The target was a transcription antiterminator from Bacillota, possibly a single domain of it.

Target sequence: MIINRILNNNVVITSDDNGEETIVMGKGIGYQKSKGDIIDKEKVNKVFKISNREVSDKFQELFNKIPIEHMKLSGEIIEFAESKLDKKLNEGIYISLSDHTYTAIKELKIILL

Starting binder sequence: MSEKLKKLQELLLKEIGYYYGEGKVSIEELAEVIAEILEILAGLDKEELDEYIKGIDEWFDKLIESTKNPKLKEFLKNYNKGWGNIADELKNQ

A model of the two together, with the target as the first chain:
């Protein structure tokens, strides 16, 4: 995987072997990296295939809004559910679930002193 | 009413309880609850899912009406909308 763009220290956009755009999330995966660099595979937490620009835009909004620790939690929840279902869940569910859980936590923290 | 709908209601209250309650529950327990909700919803066909969403919406309408705190009312509305959005994604999968 070769880095096309660095979104932040924890998120990069890469190309796969077919030239398709992917988003790669992992702690420190974009730190001190530049376009054209090869990713550190050991830092990869999750890889998202980008089906279209709308999905890409929604992911970029999400990564700007939500801390990486919560995004990692969302990934763990979905992986656990997928293993119980023996069924893949699409990226739309990752986005909507992450937004749901983060918003719920933030709203109730405001209510609580 | 079906056992799955009752189980779903219990899981939703458990999730809300993690957000609202004592704060002594682990993130791992929250993750297990959410994964169980996803398992139930993703295991339903489109007709069943619509029926369950309708039942959950009716239940939440009563809960919201009985709630006096306006910030908590808004939380309950947004919470149910969030699961509605997730359910819509499951139908389109």
């Amino acid at each position: 995987m070769i880095i096309n763009r660095i979104l932040n220290n924890n998120v990069v956009i890469t190309s796969d072997d077919n030239g398709e755009e992917t988003i790669v999330m992992g702690k420190g995966i974009g730190y001190q990296k530049s376009k054209g660099d090869i990713i550190d595979k050991e830092k990869v937490n999750k890889v998202f295939k980008i089906s279209n620009r709308e999905v890409s835009d929604k992911f970029q909004e999400l990564f700007n809004k939500i801390p990486i620790e919560h995004m990692k939690l969302s990934g763990e929840i979905i992986e656990f559910a997928e293993s119980k279902l023996d069924k893949k869940l699409n990226e739309g569910i990752y986005i909507s679930l992450s937004d749901h859980t983060y918003t719920a936590i933030k709203e109730l923290k405001i209510i609580l002193l | 009413m079906s056992e799955k709908l009752k189980k779903l209601q219990e899981l939703l209250l458990k999730e809300i309880g993690y957000y609202y309650g004592e704060g002594k529950v682990s993130i791992e327990e929250l993750a297990e609850v959410i994964a169980e909700i996803l398992e139930i919803l993703a295991g339903l066909d489109k007709e069943e899912l619509d029926e369950y969403i309708k039942g959950i919406d009716e239940w939440f309408d009563k809960l919201i009406e009985s709630t006096k705190n306006p910030k908590l009312k808004e939380f309950l509305k947004n919470y149910n909308k969030g699961w509605g959005n997730i359910a819509d994604e499951l139908k389109n999968q």

All structures and outcomes here are what a structure prediction model expects, not measurements, and real binding may differ.

The first mutant changed the binder's Y to F at position 19 and E to R at position 89. The pair was computed to be unfavorable and was dropped. F19 kept the tyrosine's contacts with the target's A104, I105 and L108. R89 stayed against the target's G92 and I93 and added hydrogen bonds to S96 and the G92 backbone. Binder I34 lost touch with target L97, but the contacts gave no clear reason for the decline.

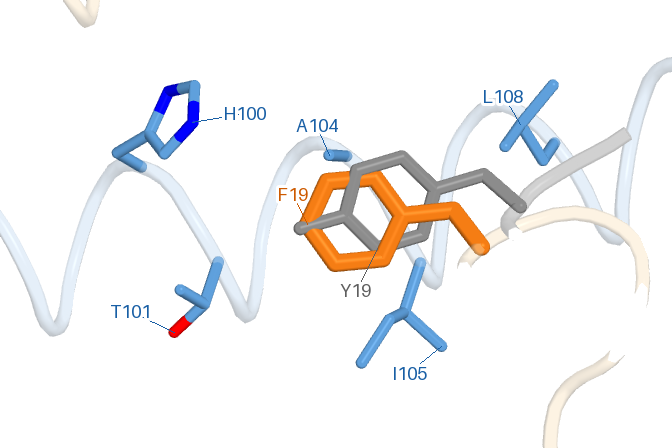
Y to F at position 19 near target A104, I105 and L108, with the old side chain gray, the new one orange and target residues blue. Dashes in these pictures mark polar contacts in a single prediction; the text counts only contacts that most of the models share.

Changing E to A at position 39, in the binder's second helix, was computed to be neutral, and the starting design stayed. Alanine still touched the target's K84 and L85 but could not form the glutamate's salt bridge with K84. That charge pair apparently contributed little. Binder I34 again lost target L97, so that loss alone probably did not explain the previous result.

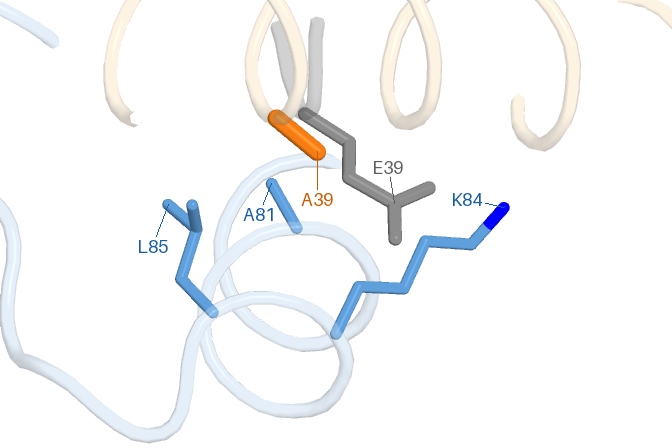
E to A at position 39, beside target A81, K84 and L85.

Two edits in the fourth helix, L to Y at position 72 and L to F at position 90, were computed to be favorable, and this mutant became the best design so far. Position 72 only grazed the target's I111 with either side chain. L90 had rested on the target's I93, whereas F90 covered L89 as well, and binder Q93 gained a hydrogen bond to target N90. The larger ring spanning this hydrophobic patch was the likelier source of the gain, though the edits were not separated.

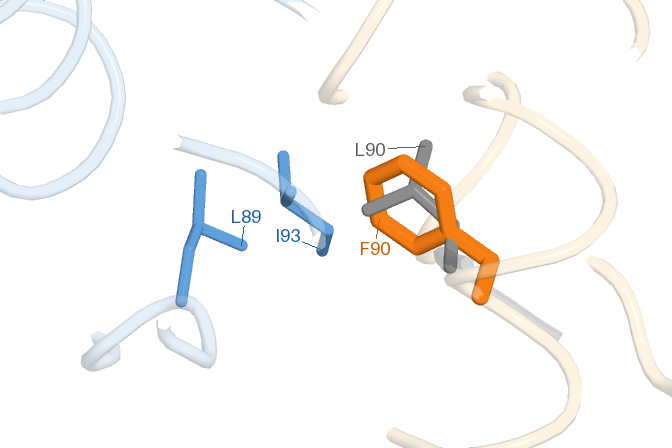
L to F at position 90, against target L89 and I93.

A mutant with Y to Q at position 20 and E to D at position 22, both in a binder loop, was computed to make little difference and was not kept. Y20 had lain against the target's L108 and L112, which glutamine only brushed. Position 22 had no lasting contact either way. The ring at position 20 therefore seemed dispensable.

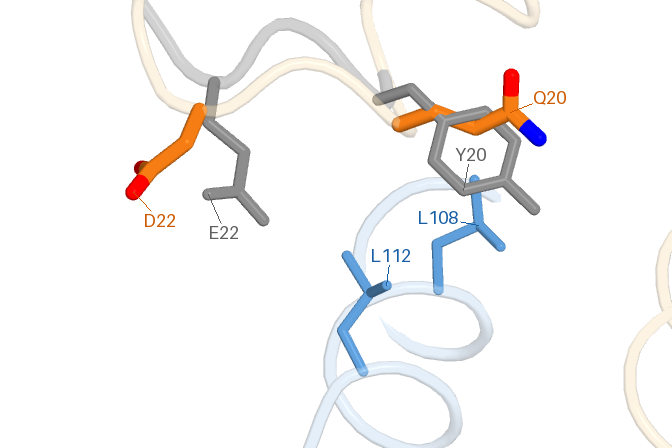
Y to Q at position 20 and E to D at position 22, with target L108 and L112.

The next mutant combined A to Y at position 31, N to K at position 78, I to Q at position 86 and F to L at position 90. It was computed to be strongly unfavorable and was discarded. Y31 reached the target's L73 and I77, and K78 replaced a hydrogen bond to target E107 with a salt bridge. However, Q86 lost the isoleucine's contact with target H100 and put a polar amide beside L97, while L90 gave up target L89. Several second-helix contacts also shifted. Poorer hydrophobic packing from positions 86 and 90 plausibly outweighed the new contacts, but no single edit could be blamed.

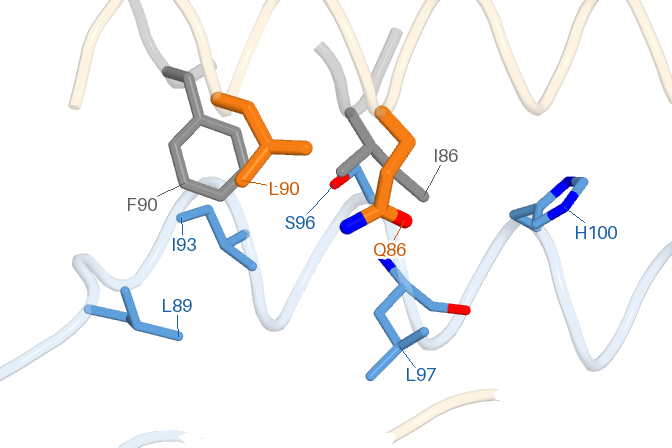
I to Q at position 86 and F to L at position 90, with target L89, I93, S96, L97 and H100.

On its own, A to G at position 42 was computed to be neutral and was set aside. The alanine's methyl group had touched the target's L85, whereas glycine made a backbone hydrogen bond to target K87. Binder A35 also lost target A81. The exchange of packing for a hydrogen bond appeared roughly even.

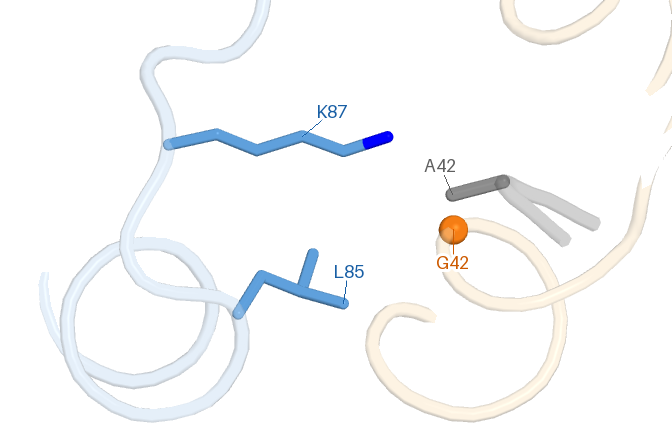
A to G at position 42, near target L85 and K87.

Together, Y to Q at position 19 and Y to L at position 79 were computed to be highly unfavorable, so neither was kept. Q19 retained the target's L108 but lost A104 and I105, while L79 still touched target H100. Binder F75 also came away from target A104, and binder N78 lost its hydrogen bond to E107. Removing both rings probably left this target helix poorly covered, and a new salt bridge from binder E36 to target K84 did not compensate.

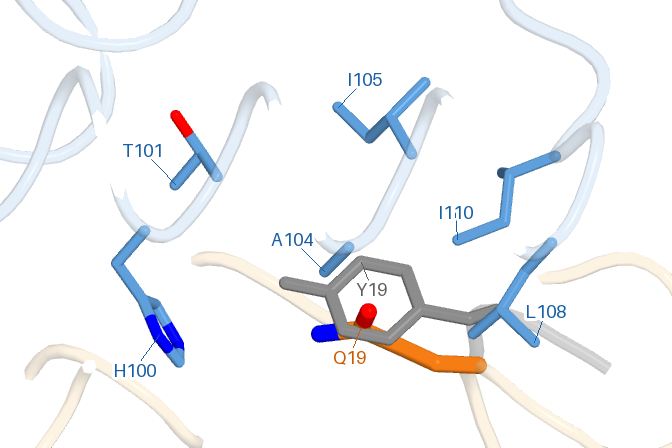
Y to Q at position 19, with target H100, A104, I105 and L108.

Another mutant carried E to V at position 22, I to R at position 34, L to I at position 38 and Q to F at position 93. The computed effect was unfavorable, and it was dropped. V22 stayed clear of the target, and I38 kept target A81. R34 gave up target L97 and hydrogen-bonded to H100 and T101, while binder E15 and W83 lost their own bonds to H100. F93 touched the target's K87 and L89 but could not reproduce the glutamine's hydrogen bonds to K88 and N90. Either disturbance of the polar contacts could have been responsible.

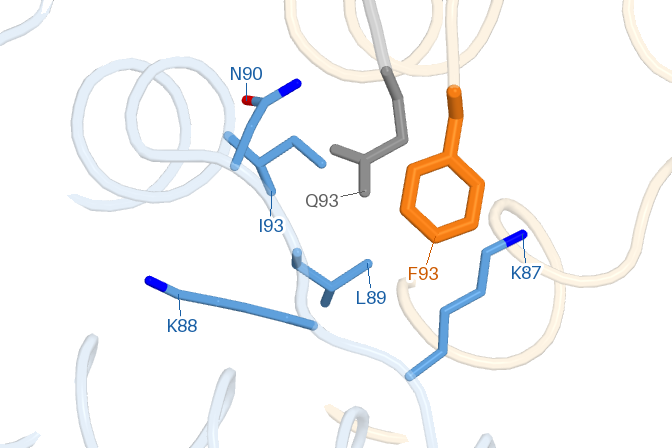
Q to F at position 93, beside the target loop from K87 to N90 and target I93.

The combination of L to V at position 38, K to Q at position 71, F to D at position 90 and Q to R at position 93 was computed to be very unfavorable and was abandoned. The binder could not be placed reliably, so its new contacts were unknown. The original residues had met the target at A81, I111, I93 and the loop from K88 to N90. A charged aspartate facing the target's L89 and I93 was a reasonable suspect, but only on chemical grounds.

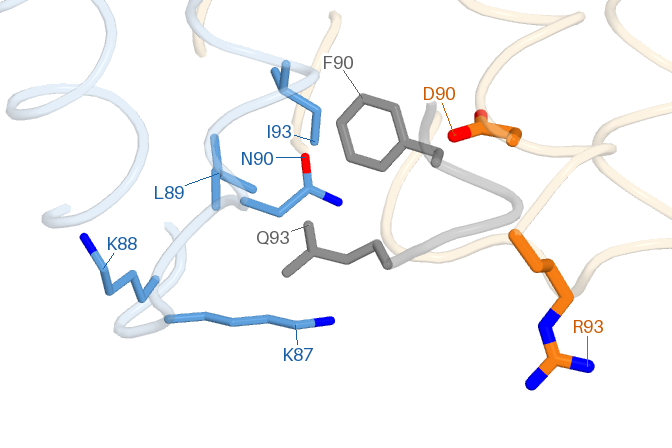
Q to R at position 93 and F to D at position 90, laid onto the earlier design's pose near target K88, L89, N90 and I93.

Next came Y to R at position 19, E to I at position 39, A to G at position 42 and K to I at position 54. This set was computed to be favorable and was carried forward as the best design so far. The binder shifted on the target. R19 left the target's I105 and L108 but kept A104, hydrogen-bonded to H100 and formed a salt bridge with E107. I39 moved from target L85 onto F80, A81 and K84, a largely nonpolar surface suited to isoleucine. G42 again bonded to target K87, and I54 made no lasting contact.

In the new pose, binder L30 and L38 picked up target A104 and L97, which binder F75 and I34 had respectively released. Since G42 had been neutral alone, R19 and I39 were the likelier contributors. Arginine's length and charge may have offered what phenylalanine and glutamine had not.

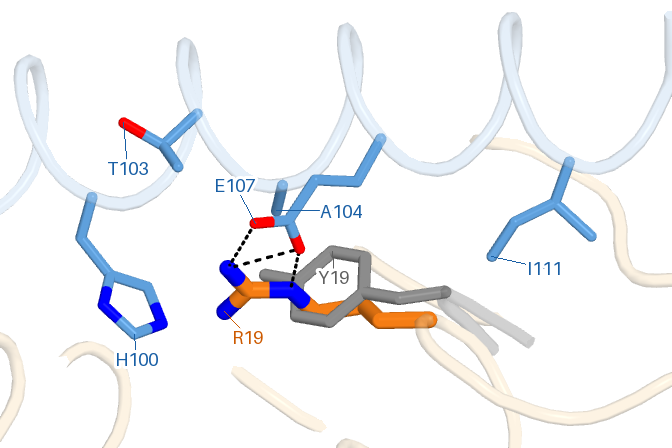
Y to R at position 19, with the old binder laid onto the new pose, near target H100, A104 and E107.

Changing V to N at position 25 along with L to F at position 38 was computed to be unfavorable, and the mutant was not retained. N25 lost the valine's contact with target L108. F38 kept target L97 but traded A81 for I78 and I93. Binder L30 left target A104, and binder Q93 lost hydrogen bonds to K88 and N90. The bulky ring may have nudged its neighbors out of place, although the loss at position 25 could also have mattered.

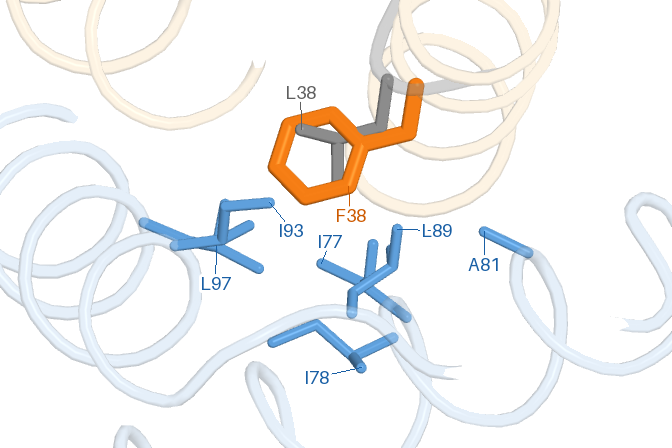
L to F at position 38, among target I78, A81, I93 and L97.

With L to F at position 30 and L to V at position 38, the computed outcome was essentially unchanged, and the leucines stayed. F30 still met the target's A104 and L108, and V38 still met A81 and L97, though binder Q93 lost a hydrogen bond to target N90. Valine was thus tolerated in this pose, which suggested that it had not been the main problem in its earlier mutant.

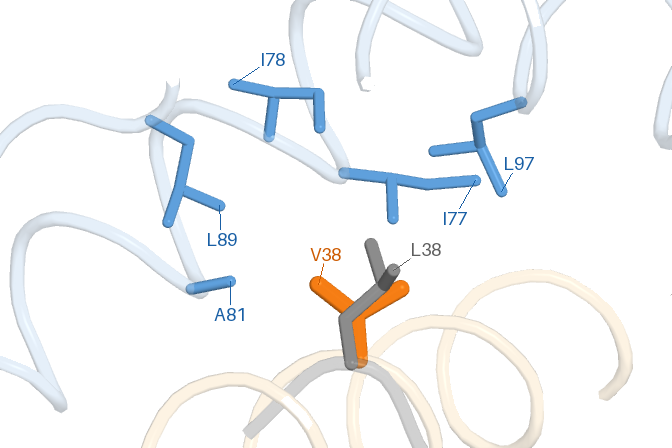
L to V at position 38, near target A81 and L97.

A single edit in the fourth helix, N to K at position 80, was computed to be favorable and gave the new best design so far. Neither side chain made lasting contact with the target, so the interface did not explain the gain. Lysine generally suits a helix better than asparagine and may have steadied the binder itself.

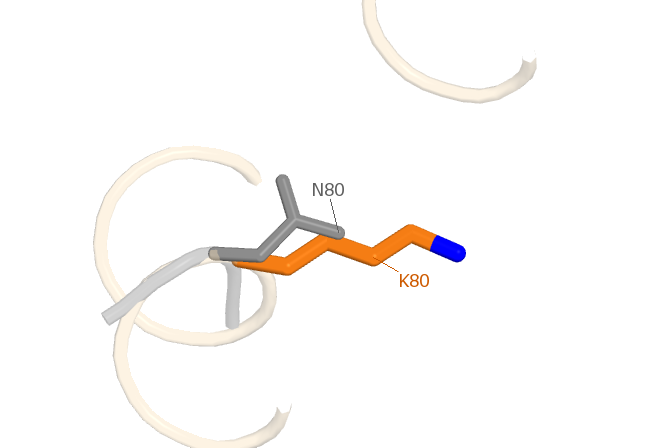
N to K at position 80, with no target residue close enough to draw.

The pairing of I to V at position 27 and E to D at position 89 was computed to be neither favorable nor unfavorable, and was not adopted. V27 kept the target's L73 and exchanged I105 and L112 for I110. D89 preserved the glutamate's contacts with target N90, G92 and I93 and added a hydrogen bond to S96. Both sites seemed to accept a shorter side chain of the same character.

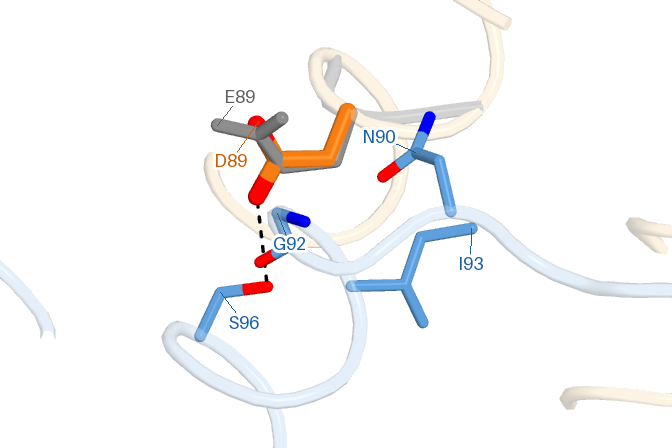
E to D at position 89, with target N90, G92, I93 and S96.

Those edits, I to V at position 27 and E to D at position 89, were then joined by Y to F at position 79 and W to Q at position 83. The result was computed to be unfavorable and was dropped. V27 now touched only target L73, and D89 lost the backbone bond to target N90. F79 stayed against target H100, but Q83 hardly reached it, losing the tryptophan's packing and hydrogen bond. The first pair had been neutral, which pointed to the added edits, most plausibly the loss of W83.

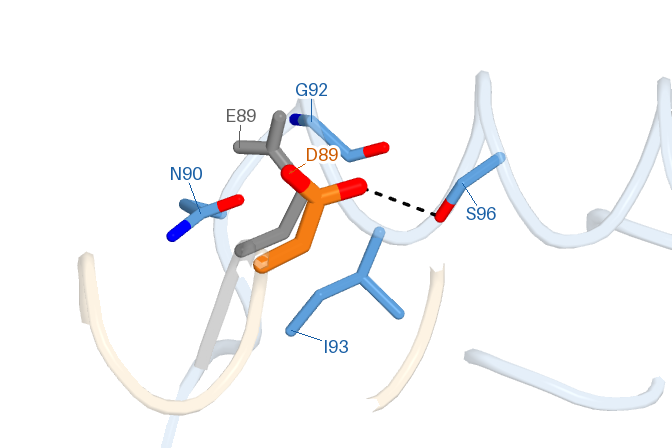
E to D at position 89 in this combination, near target N90, G92, I93 and S96.

A further mutant had I to K at position 39, G to D at position 43, N to K at position 78 and F to L at position 90. It was computed to be strongly unfavorable and was rejected. K39 left the target's F80 and A81 for K84 and L85, bringing like charges together. D43 settled against target L85, and K78 only skimmed T103. L90 again lost target L89, while binder L38 slid off L97 toward I78 and L89. Charge repulsion and thinner hydrophobic cover may both have contributed.

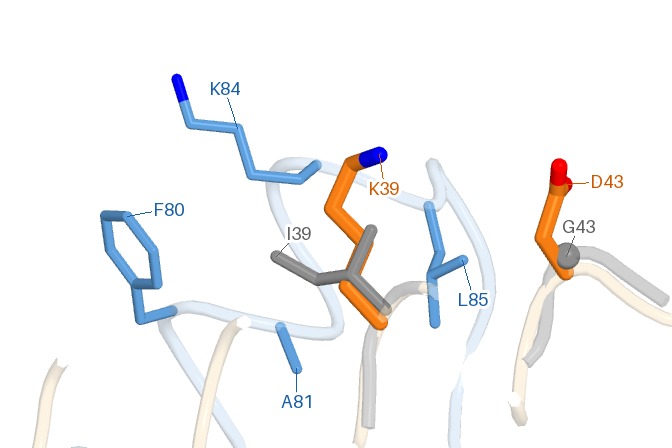
I to K at position 39 and G to D at position 43, with target F80, A81, K84 and L85.

The edits S to A at position 26, L to I at position 30, E to P at position 89 and F to R at position 90 were computed to be highly unfavorable together and were not kept. Position 26 remained away from the target, and I30 touched target L108 instead of A104. P89 and R90 lost their hold on the target's stretch from L89 to I93, and binder Q93 lost contacts with K88, L89 and N90. Proline probably disrupted the end of the helix, and arginine was a poor chemical match for the hydrophobic patch.

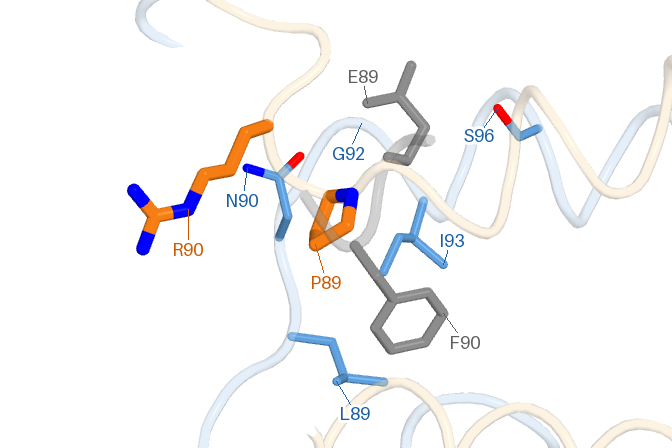
E to P at position 89 and F to R at position 90, near target L89, N90, G92 and I93.

The best design overall was the mutant that added N to K at position 80. It also carried R19, I39, G42, I54, Y72 and F90. It was computed to be far more favorable than the start, and its interface was predicted with confidence.

Final binder sequence: MSEKLKKLQELLLKEIGYRYGEGKVSIEELAEVIAEILIILGGLDKEELDEYIIGIDEWFDKLIESTKNPKYKEFLKNYKKGWGNIADEFKNQ

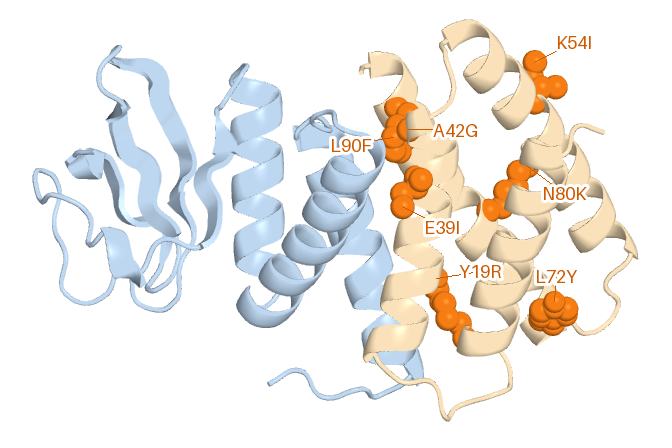
The final complex, with the target pale blue, the binder pale orange and side chains that differ from the start as orange spheres.

The predictions favored a binder with hydrophobic side chains along its second helix: I27 against target L73, I105 and L112, L30 against A104, leucine or valine at position 38 against A81 and L97, and I39 against F80 and A81. In the fourth helix they favored I86 over target L97 and H100, and F90 across target L89 and I93. Every mutant that replaced F90 fared much worse, though always with other edits present.

The favored polar contacts centered on target H100, which received hydrogen bonds from binder E15, R19 and W83 and was flanked by Y79. Binder R19 also paired with target E107, while an acidic residue at position 89 and Q93 held the target loop around N90. Lysine was preferred to asparagine at position 80, away from the interface. Judging from combined edits, the changes to avoid were a smaller or charged residue at position 90, glutamine at 19, 83 or 86, phenylalanine at 38 or 93, lysine at 39 and proline at 89. New hydrogen bonds or salt bridges did not by themselves ensure better predicted binding.